Engineer: What surface does this 94-residue minibinder cover on its target, the tRNA(fMet)-specific endonuclease VapC from Pirellulales?

Target: MRVLLDTSVVVRLAQPTTPSCKAVLNTLDELGQQGYEFCIVPQVIYEYWVVVTRPLANNGLAFSADDTTLEIAKLASLFTVLRDERTVFEHWQQLVTSYKVIGKNAHDARIVAAMHRHGINDLLTLNPKDFRRYAKINLLGVLPTTGN

Starting binder: SLLEKVRLAMEQIRIYIKYGDPSKEPVKKALREFARELEIYVGKGILPYMAHNVADDVSKTLEKGTPEEKATVAKNALSILESMEKMVERLLAQ

The two are predicted to dock like this:
Amino acid sequence: MRVLLDTSVVVRLAQPTTPSCKAVLNTLDELGQQGYEFCIVPQVIYEYWVVVTRPLANNGLAFSADDTTLEIAKLASLFTVLRDERTVFEHWQQLVTSYKVIGKNAHDARIVAAMHRHGINDLLTLNPKDFRRYAKINLLGVLPTTGN
Amino acid sequence: SLLEKVRLAMEQIRIYIKYGDPSKEPVKKALREFARELEIYVGKGILPYMAHNVADDVSKTLEKGTPEEKATVAKNALSILESMEKMVERLLAQ
Repeated sequence: MRVLLDTSVVVRLAQPTTPSCKAVLNTLDELGQQGYEFCIVPQVIYEYWVVVTRPLANNGLAFSADDTTLEIAKLASLFTVLRDERTVFEHWQQLVTSYKVIGKNAHDARIVAAMHRHGINDLLTLNPKDFRRYAKINLLGVLPTTGN
Repeated sequence: SLLEKVRLAMEQIRIYIKYGDPSKEPVKKALREFARELEIYVGKGILPYMAHNVADDVSKTLEKGTPEEKATVAKNALSILESMEKMVERLLAQ
């Protein structure tokens, strides 16, 4: 079974002492015990780069380009990096047309398009509301940060 | 043992929370030793990657952070180590 990790999940691995990082770690541990393979797509890497290099004042982590290059190499050793297949565009065009997606939500539609192209049905995200409209994907839950 | 290492790191963080900066060096050492021993035990993977990231983030923050940032990083590091302790227990039970 494969699960795609979106940018929100991957960015939390760069913030190791936050409550949301604990929830991500616990969830990845549970999914790993169930036999999931963890996948990312190039869009997640591009978005990760943008987020972690952004200034602190702009909700970024102020990483240098050199540090981020090293982090991406580490992420590629942890996760399966899927290819940016040519037909992701056609899947994306169908999704945004069918669901009438506008504005920045089109970036989320591209994540779903990549899932369709690779035959991945399961998505792990900290922002499930941004993906609820897409009927063909299963949204996996991130566990609470407490030991409940 | 690996379990003793994670528990020592947690104990040192609790002492830091109580006494502050004079006790930061044992915390930094205990976290790095846990991360190193975990990587030796399991090889590369998510759990050792996170243990190293916790050690690095705590060490950086205890050296250069504001008092609020130091308190927050210590509290959150303790919380994530509690999860890691359970994962270590499971690893050792195999």

Analyst: It covers a loop carrying Pro16 and Thr17, neighbouring helical leucines, and a polar edge running from Lys22 to Gln33. Binder helices 3 and 4 make the contacts. Every structure and outcome here is computed, and none is measured.

Engineer: Each round's swaps go into the best binder so far. What affinity change is expected for p.Gly45Met, p.Asn76Tyr and p.Met87Phe?

Analyst: A large decrease, with no reliable placement of the binder. Loop residue Gly45 originally grazes target Leu78. On helix 4, Asn76 hydrogen-bonds to target Thr17's backbone, and Met87 lies against target Leu25 and Asp29. All three grow, so crowding is plausible, but none can be blamed individually.

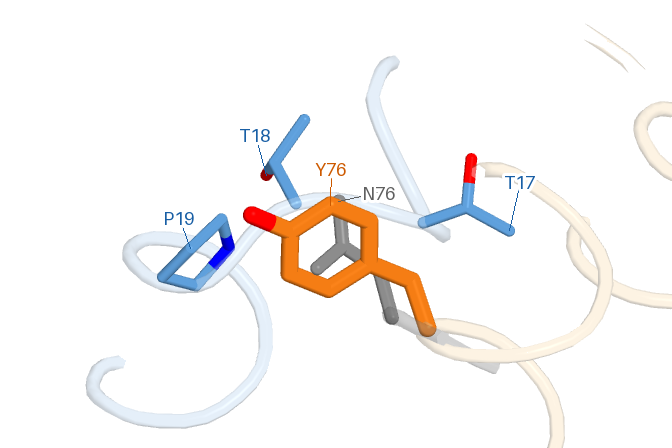
Close-up of p.Asn76Tyr with target Thr17, Thr18 and Pro19, showing the old side chain gray, the new one orange and target residues blue. Here and below, any dashes link polar atoms that lie close in one sampled model; the discussion ignores those that don't recur across predictions.

Engineer: Does p.Met50Phe weaken or strengthen binding?

Analyst: It is predicted to weaken it greatly, leaving the pose uncertain. Met50, on helix 3, nestles against target Leu13 and Pro16. A rigid ring probably cannot fit where the flexible chain does.

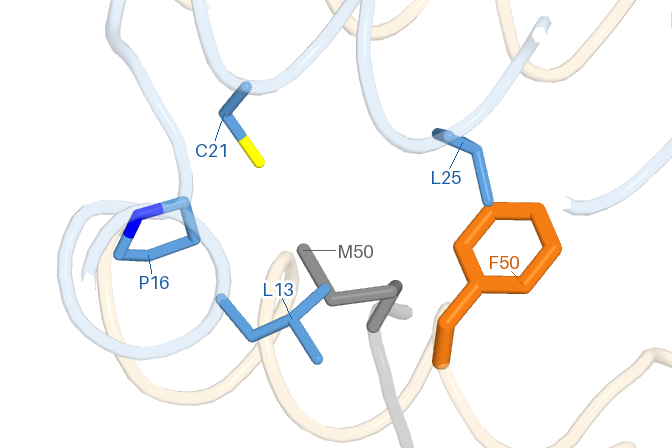
Close-up of p.Met50Phe, overlaid on the earlier pose, with target Leu13, Pro16, Cys21 and Leu25.

Engineer: Would you estimate that p.Val54Asn improves, impairs or maintains binding?

Analyst: It likely impairs it severely, and no convincing complex emerges. Val54, on helix 3, rests against target Pro16 and Thr17. A polar amide presumably makes a poor partner for the nonpolar proline ring.

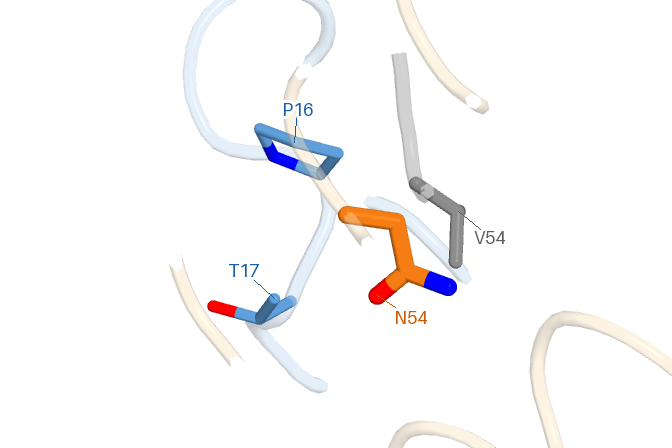
Close-up of p.Val54Asn with target Pro16 and Thr17.

Engineer: Does p.Asn76His retain, exceed or fall short of the current binding?

Analyst: It exceeds it in the prediction and becomes the best design so far. Histidine keeps the hydrogen bond to target Thr17's backbone and also reaches Thr18 and Pro19. Its ring seems to add packing surface while preserving the polar link.

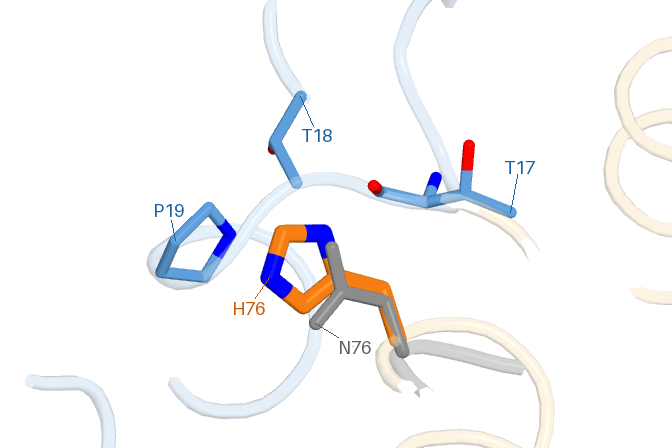
Close-up of p.Asn76His with target Thr17, Thr18 and Pro19.

Engineer: Does p.Ser79Asp retain less affinity than that design?

Analyst: Yes, far less is predicted. Ser79, on helix 4, hydrogen-bonds to target Lys22. Aspartate might seem a natural partner for lysine, but the binder shifts position and Asp79 makes no stable contact. Complementary charge probably cannot help without suitable geometry.

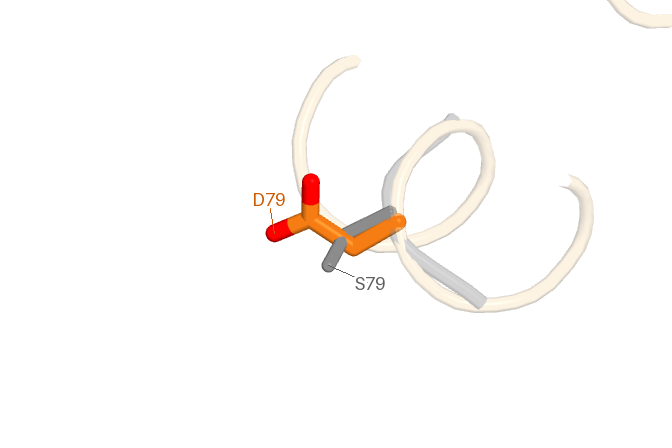
Close-up of p.Ser79Asp, with the old binder overlaid on the new pose and no target residue near enough to draw.

Engineer: Is binding lost with p.Asn53Leu, p.Val73Leu and p.Ile80Leu?

Analyst: No, predicted binding is about preserved, and the swaps are not kept. On helix 3, Leu53 gives up asparagine's hydrogen bond to target Leu13's backbone. On helix 4, Leu73 still meets target Thr17, while Leu80 keeps target Lys22 and Leu25 and trades Cys21 for Pro16. That hydrogen bond looks dispensable in this combination.

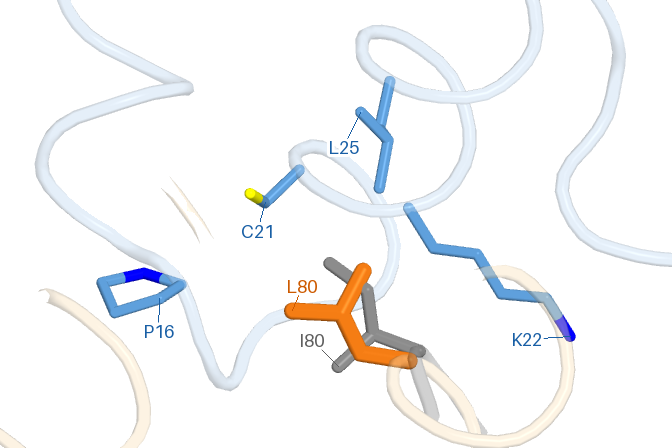
Close-up of p.Ile80Leu with target Pro16, Cys21, Lys22 and Leu25.

Engineer: What change is expected from p.Ser79Gly, p.Ile80Ala and p.Arg90Ile?

Analyst: A steep decrease in affinity, with no dependable pose. The swaps remove Ser79's hydroxyl, most of Ile80's bulk, and Arg90's salt bridge to target Asp29. All lie on helix 4, which glycine may also destabilize. Their effects cannot be separated.

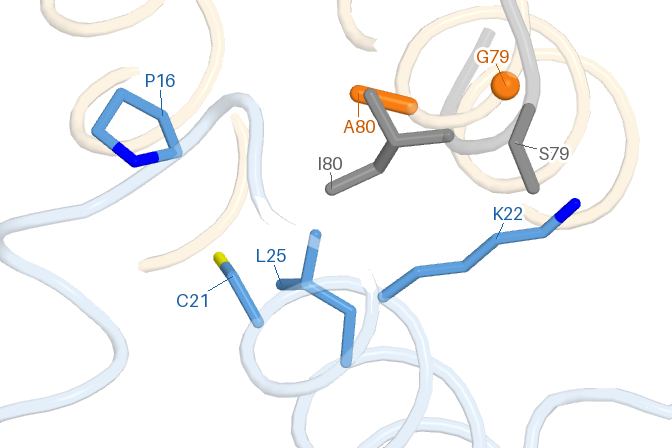
Close-up of p.Ile80Ala and p.Ser79Gly with target Pro16, Cys21, Lys22 and Leu25.

Engineer: Do p.Tyr49Leu, p.Asp57Glu and p.Arg90Gly weaken or strengthen binding?

Analyst: They weaken predicted binding sharply, and the placement is unresolved. On helix 3, Tyr49 hydrogen-bonds to target Glu71 and leans on Leu13, Lys74 and Leu78, while Asp57 hydrogen-bonds to target Thr17. Leucine lacks tyrosine's hydroxyl and glycine cannot form arginine's salt bridge, so either loss could matter.

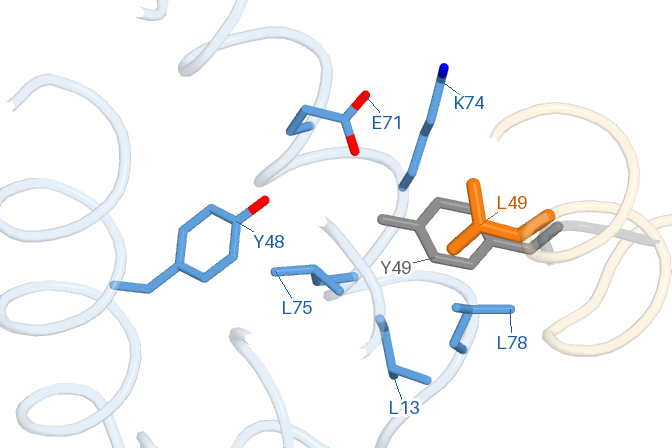
Close-up of p.Tyr49Leu, overlaid on the earlier pose, with target Leu13, Tyr48, Glu71, Lys74, Leu75 and Leu78.

Engineer: What is your estimate for p.Asn53Leu, p.Val54Leu and p.Arg90Leu?

Analyst: They likely impair binding heavily, and no trustworthy pose results. Leu53 was tolerated earlier in different company. That points, inconclusively, toward extra bulk beside target Pro16 or the lost pairing with target Asp29.

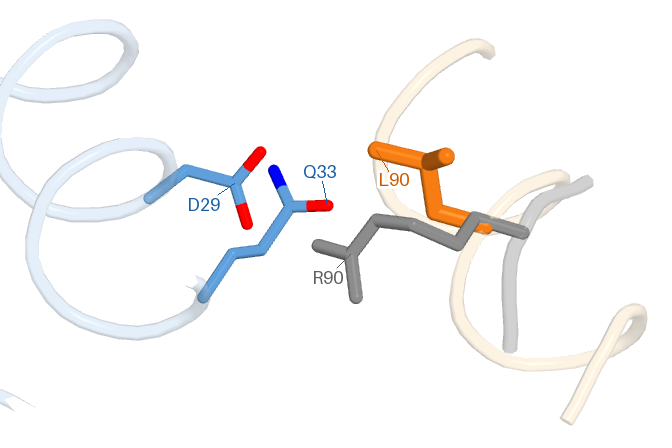
Close-up of p.Arg90Leu, overlaid on the earlier pose, with target Asp29 and Gln33.

Engineer: How do p.Phe34Ile, p.Lys44Glu and p.Asp57Glu compare with the best design so far?

Analyst: They exceed its predicted binding, and all carry forward. Position 34, on helix 2, makes no lasting target contact either way. In the loop, Glu44 gains a hydrogen bond to target Ser77 that lysine lacked. The longer Glu57 keeps its bond to target Thr17 and also touches Pro16. Either glutamate could contribute.

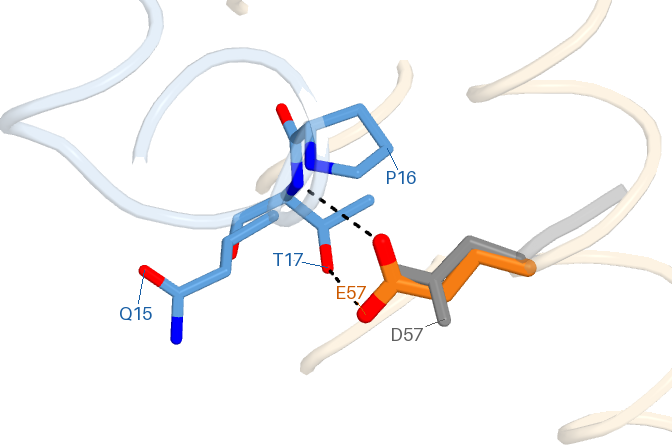
Close-up of p.Asp57Glu with target Gln15, Pro16 and Thr17.

Engineer: Is less affinity retained with p.Gly43Lys, p.His76Asn and p.Ser79Asp?

Analyst: Yes, less is predicted. Loop position 43 stays clear of the target. Asn76 loses histidine's reach to target Pro19, and Asp79 touches target Lys22 without serine's hydrogen bonding. Binder Glu82 also loses a salt bridge to that lysine. This agrees with the earlier single swaps at 76 and 79.

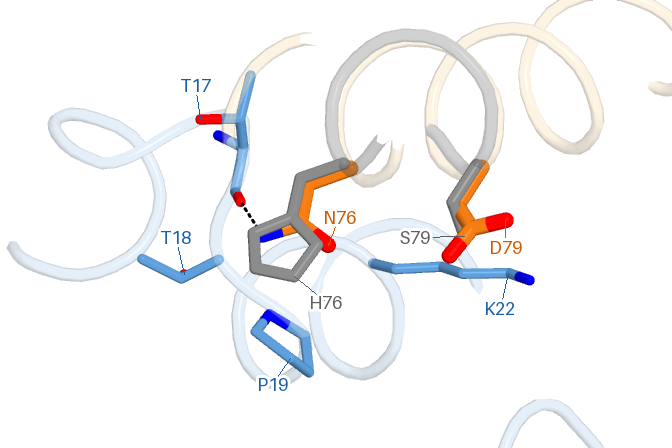
Close-up of p.His76Asn and p.Ser79Asp with target Thr17, Thr18, Pro19 and Lys22.

Engineer: Is binding lost with p.Glu44Asp, p.Met50Leu and p.Ser83Thr?

Analyst: Yes, predicted binding declines steeply. The shorter Asp44 only brushes target Ser77, and Leu50 trades target Leu13 for Cys21. On helix 4, Thr83 lies against target Leu25 and gives up serine's hydrogen bond to Asn26. The lost polar links may be responsible.

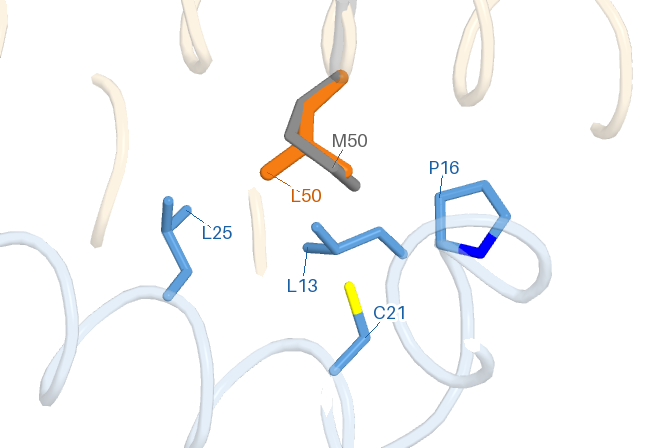
Close-up of p.Met50Leu with target Leu13, Pro16, Cys21 and Leu25.

Engineer: What affinity change is expected for p.Met50Leu, p.Asn53Ser and p.Glu57Asp?

Analyst: An increase, making this the best design so far. Leu50 now sits among target Leu13, Cys21 and Leu25. Ser53 keeps contact with target Pro16 without the bond to Leu13, and Asp57 still bonds to target Thr17. More compact side chains may let helix 3 settle better, though no swap earns sole credit. Glu44's hydrogen bond disappears here too, so its loss and Leu50 are doubtful explanations for the previous round.

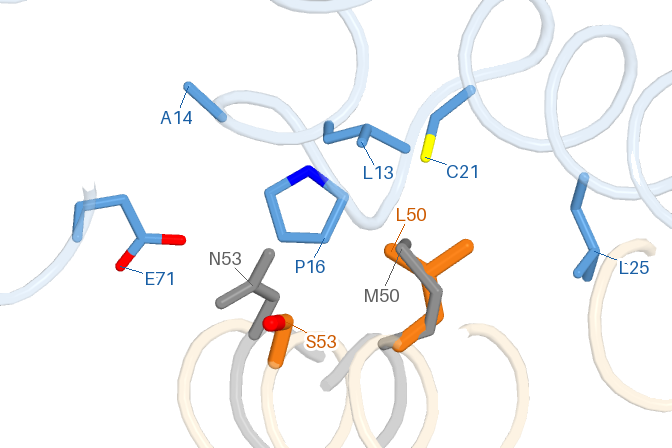
Close-up of p.Met50Leu and p.Asn53Ser with target Leu13, Ala14, Pro16, Cys21, Leu25 and Glu71.

Engineer: Do p.Lys86Met, p.Met87Phe and p.Arg90Val weaken or strengthen binding?

Analyst: They are predicted to weaken it greatly, with no credible docking. Lys86, on helix 4, has no persistent target partner. Met87 spans target Leu25, Asn26 and Asp29, where a ring may fit poorly, and valine cannot replace Arg90's salt bridge.

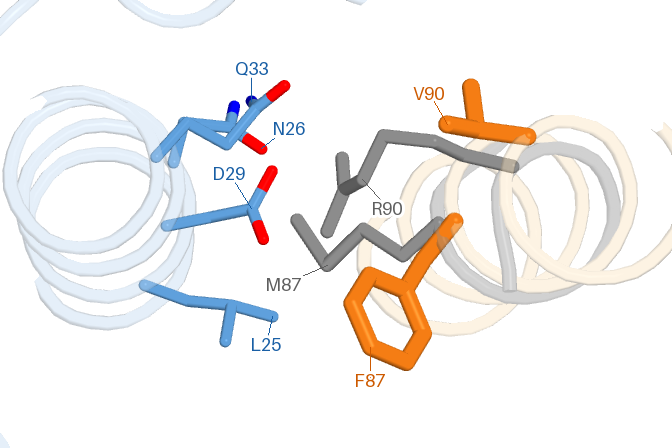
Close-up of p.Met87Phe and p.Arg90Val, overlaid on the earlier pose, with target Leu25, Asn26, Asp29 and Gln33.

Engineer: Would p.Met87Asp improve, impair or maintain binding?

Analyst: It likely impairs it drastically, and the pose is indeterminate. Aspartate removes the nonpolar chain covering target Leu25 and would put a negative charge near target Asp29, which probably repels it.

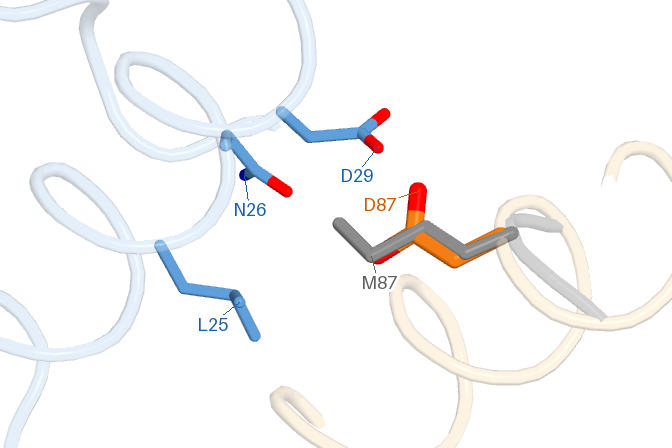
Close-up of p.Met87Asp, overlaid on the earlier pose, with target Leu25, Asn26 and Asp29.

Engineer: Do p.Glu44Gln, p.Gly45Asn and p.Asp57Glu retain, exceed or fall short of the current binding?

Analyst: They fall far short in the prediction. Gln44 loses a faint touch on target Ser77, and Asn45, like glycine, skims target Leu78. Glu57 adds a bond to target Thr17's backbone, yet binder Leu50 loses target Leu13 and Cys21. Replacing glycine may strain the loop, but the contacts don't settle the cause.

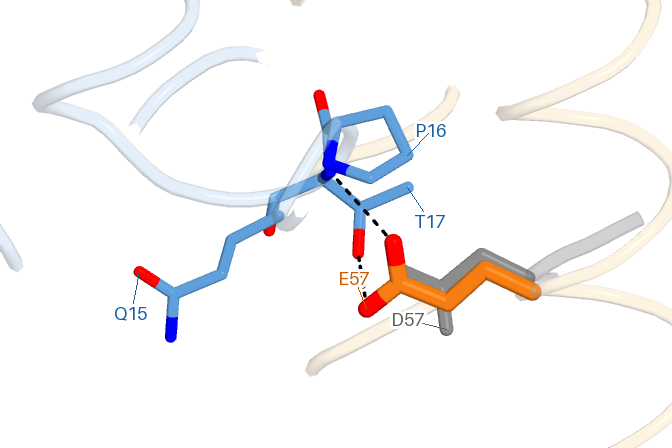
Close-up of p.Asp57Glu with target Gln15, Pro16 and Thr17.

Engineer: Which design is best overall?

Analyst: The one from round 13, predicted to bind far better than the start, with a confidently modelled interface. It carries p.Phe34Ile, p.Lys44Glu, p.Met50Leu, p.Asn53Ser and p.Asn76His.

Final binder: SLLEKVRLAMEQIRIYIKYGDPSKEPVKKALREIARELEIYVGEGILPYLAHSVADDVSKTLEKGTPEEKATVAKHALSILESMEKMVERLLAQ

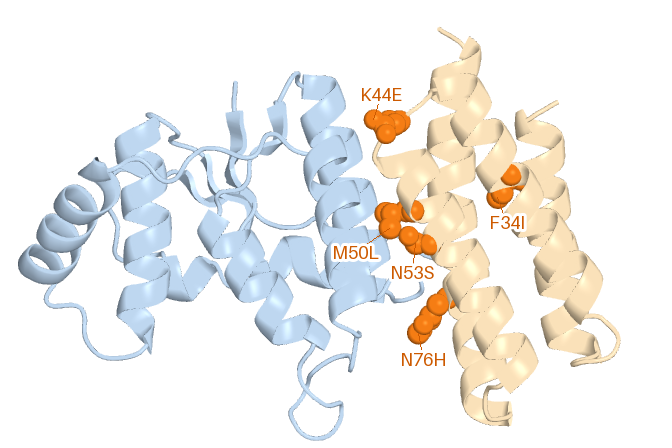
The whole final complex, with the target pale blue, the binder pale orange and side chains that differ from the start as orange spheres.

Engineer: So what does this target want from a binder?

Analyst: The predictions favor moderately sized nonpolar side chains over its leucines and Pro16: binder Ile46, Leu50, Val54, Met84 and Met87, with Ile80 against target Thr17 and Lys22. At the target's loop they favor His76, the only gain traced to a single swap, plus an acid at 57, whose best length seems to depend on its neighbours.

Around that core, they favor keeping binder Tyr49 for target Glu71, Ser79 for Lys22, Ser83 for Asn26 and Arg90 for Asp29. Every variant replacing Arg90 or Gly45 fares far worse, though always alongside other swaps. The clearest things to avoid, each predicted to be costly by itself, are phenylalanine at 50, asparagine at 54, and aspartate at 79 or 87.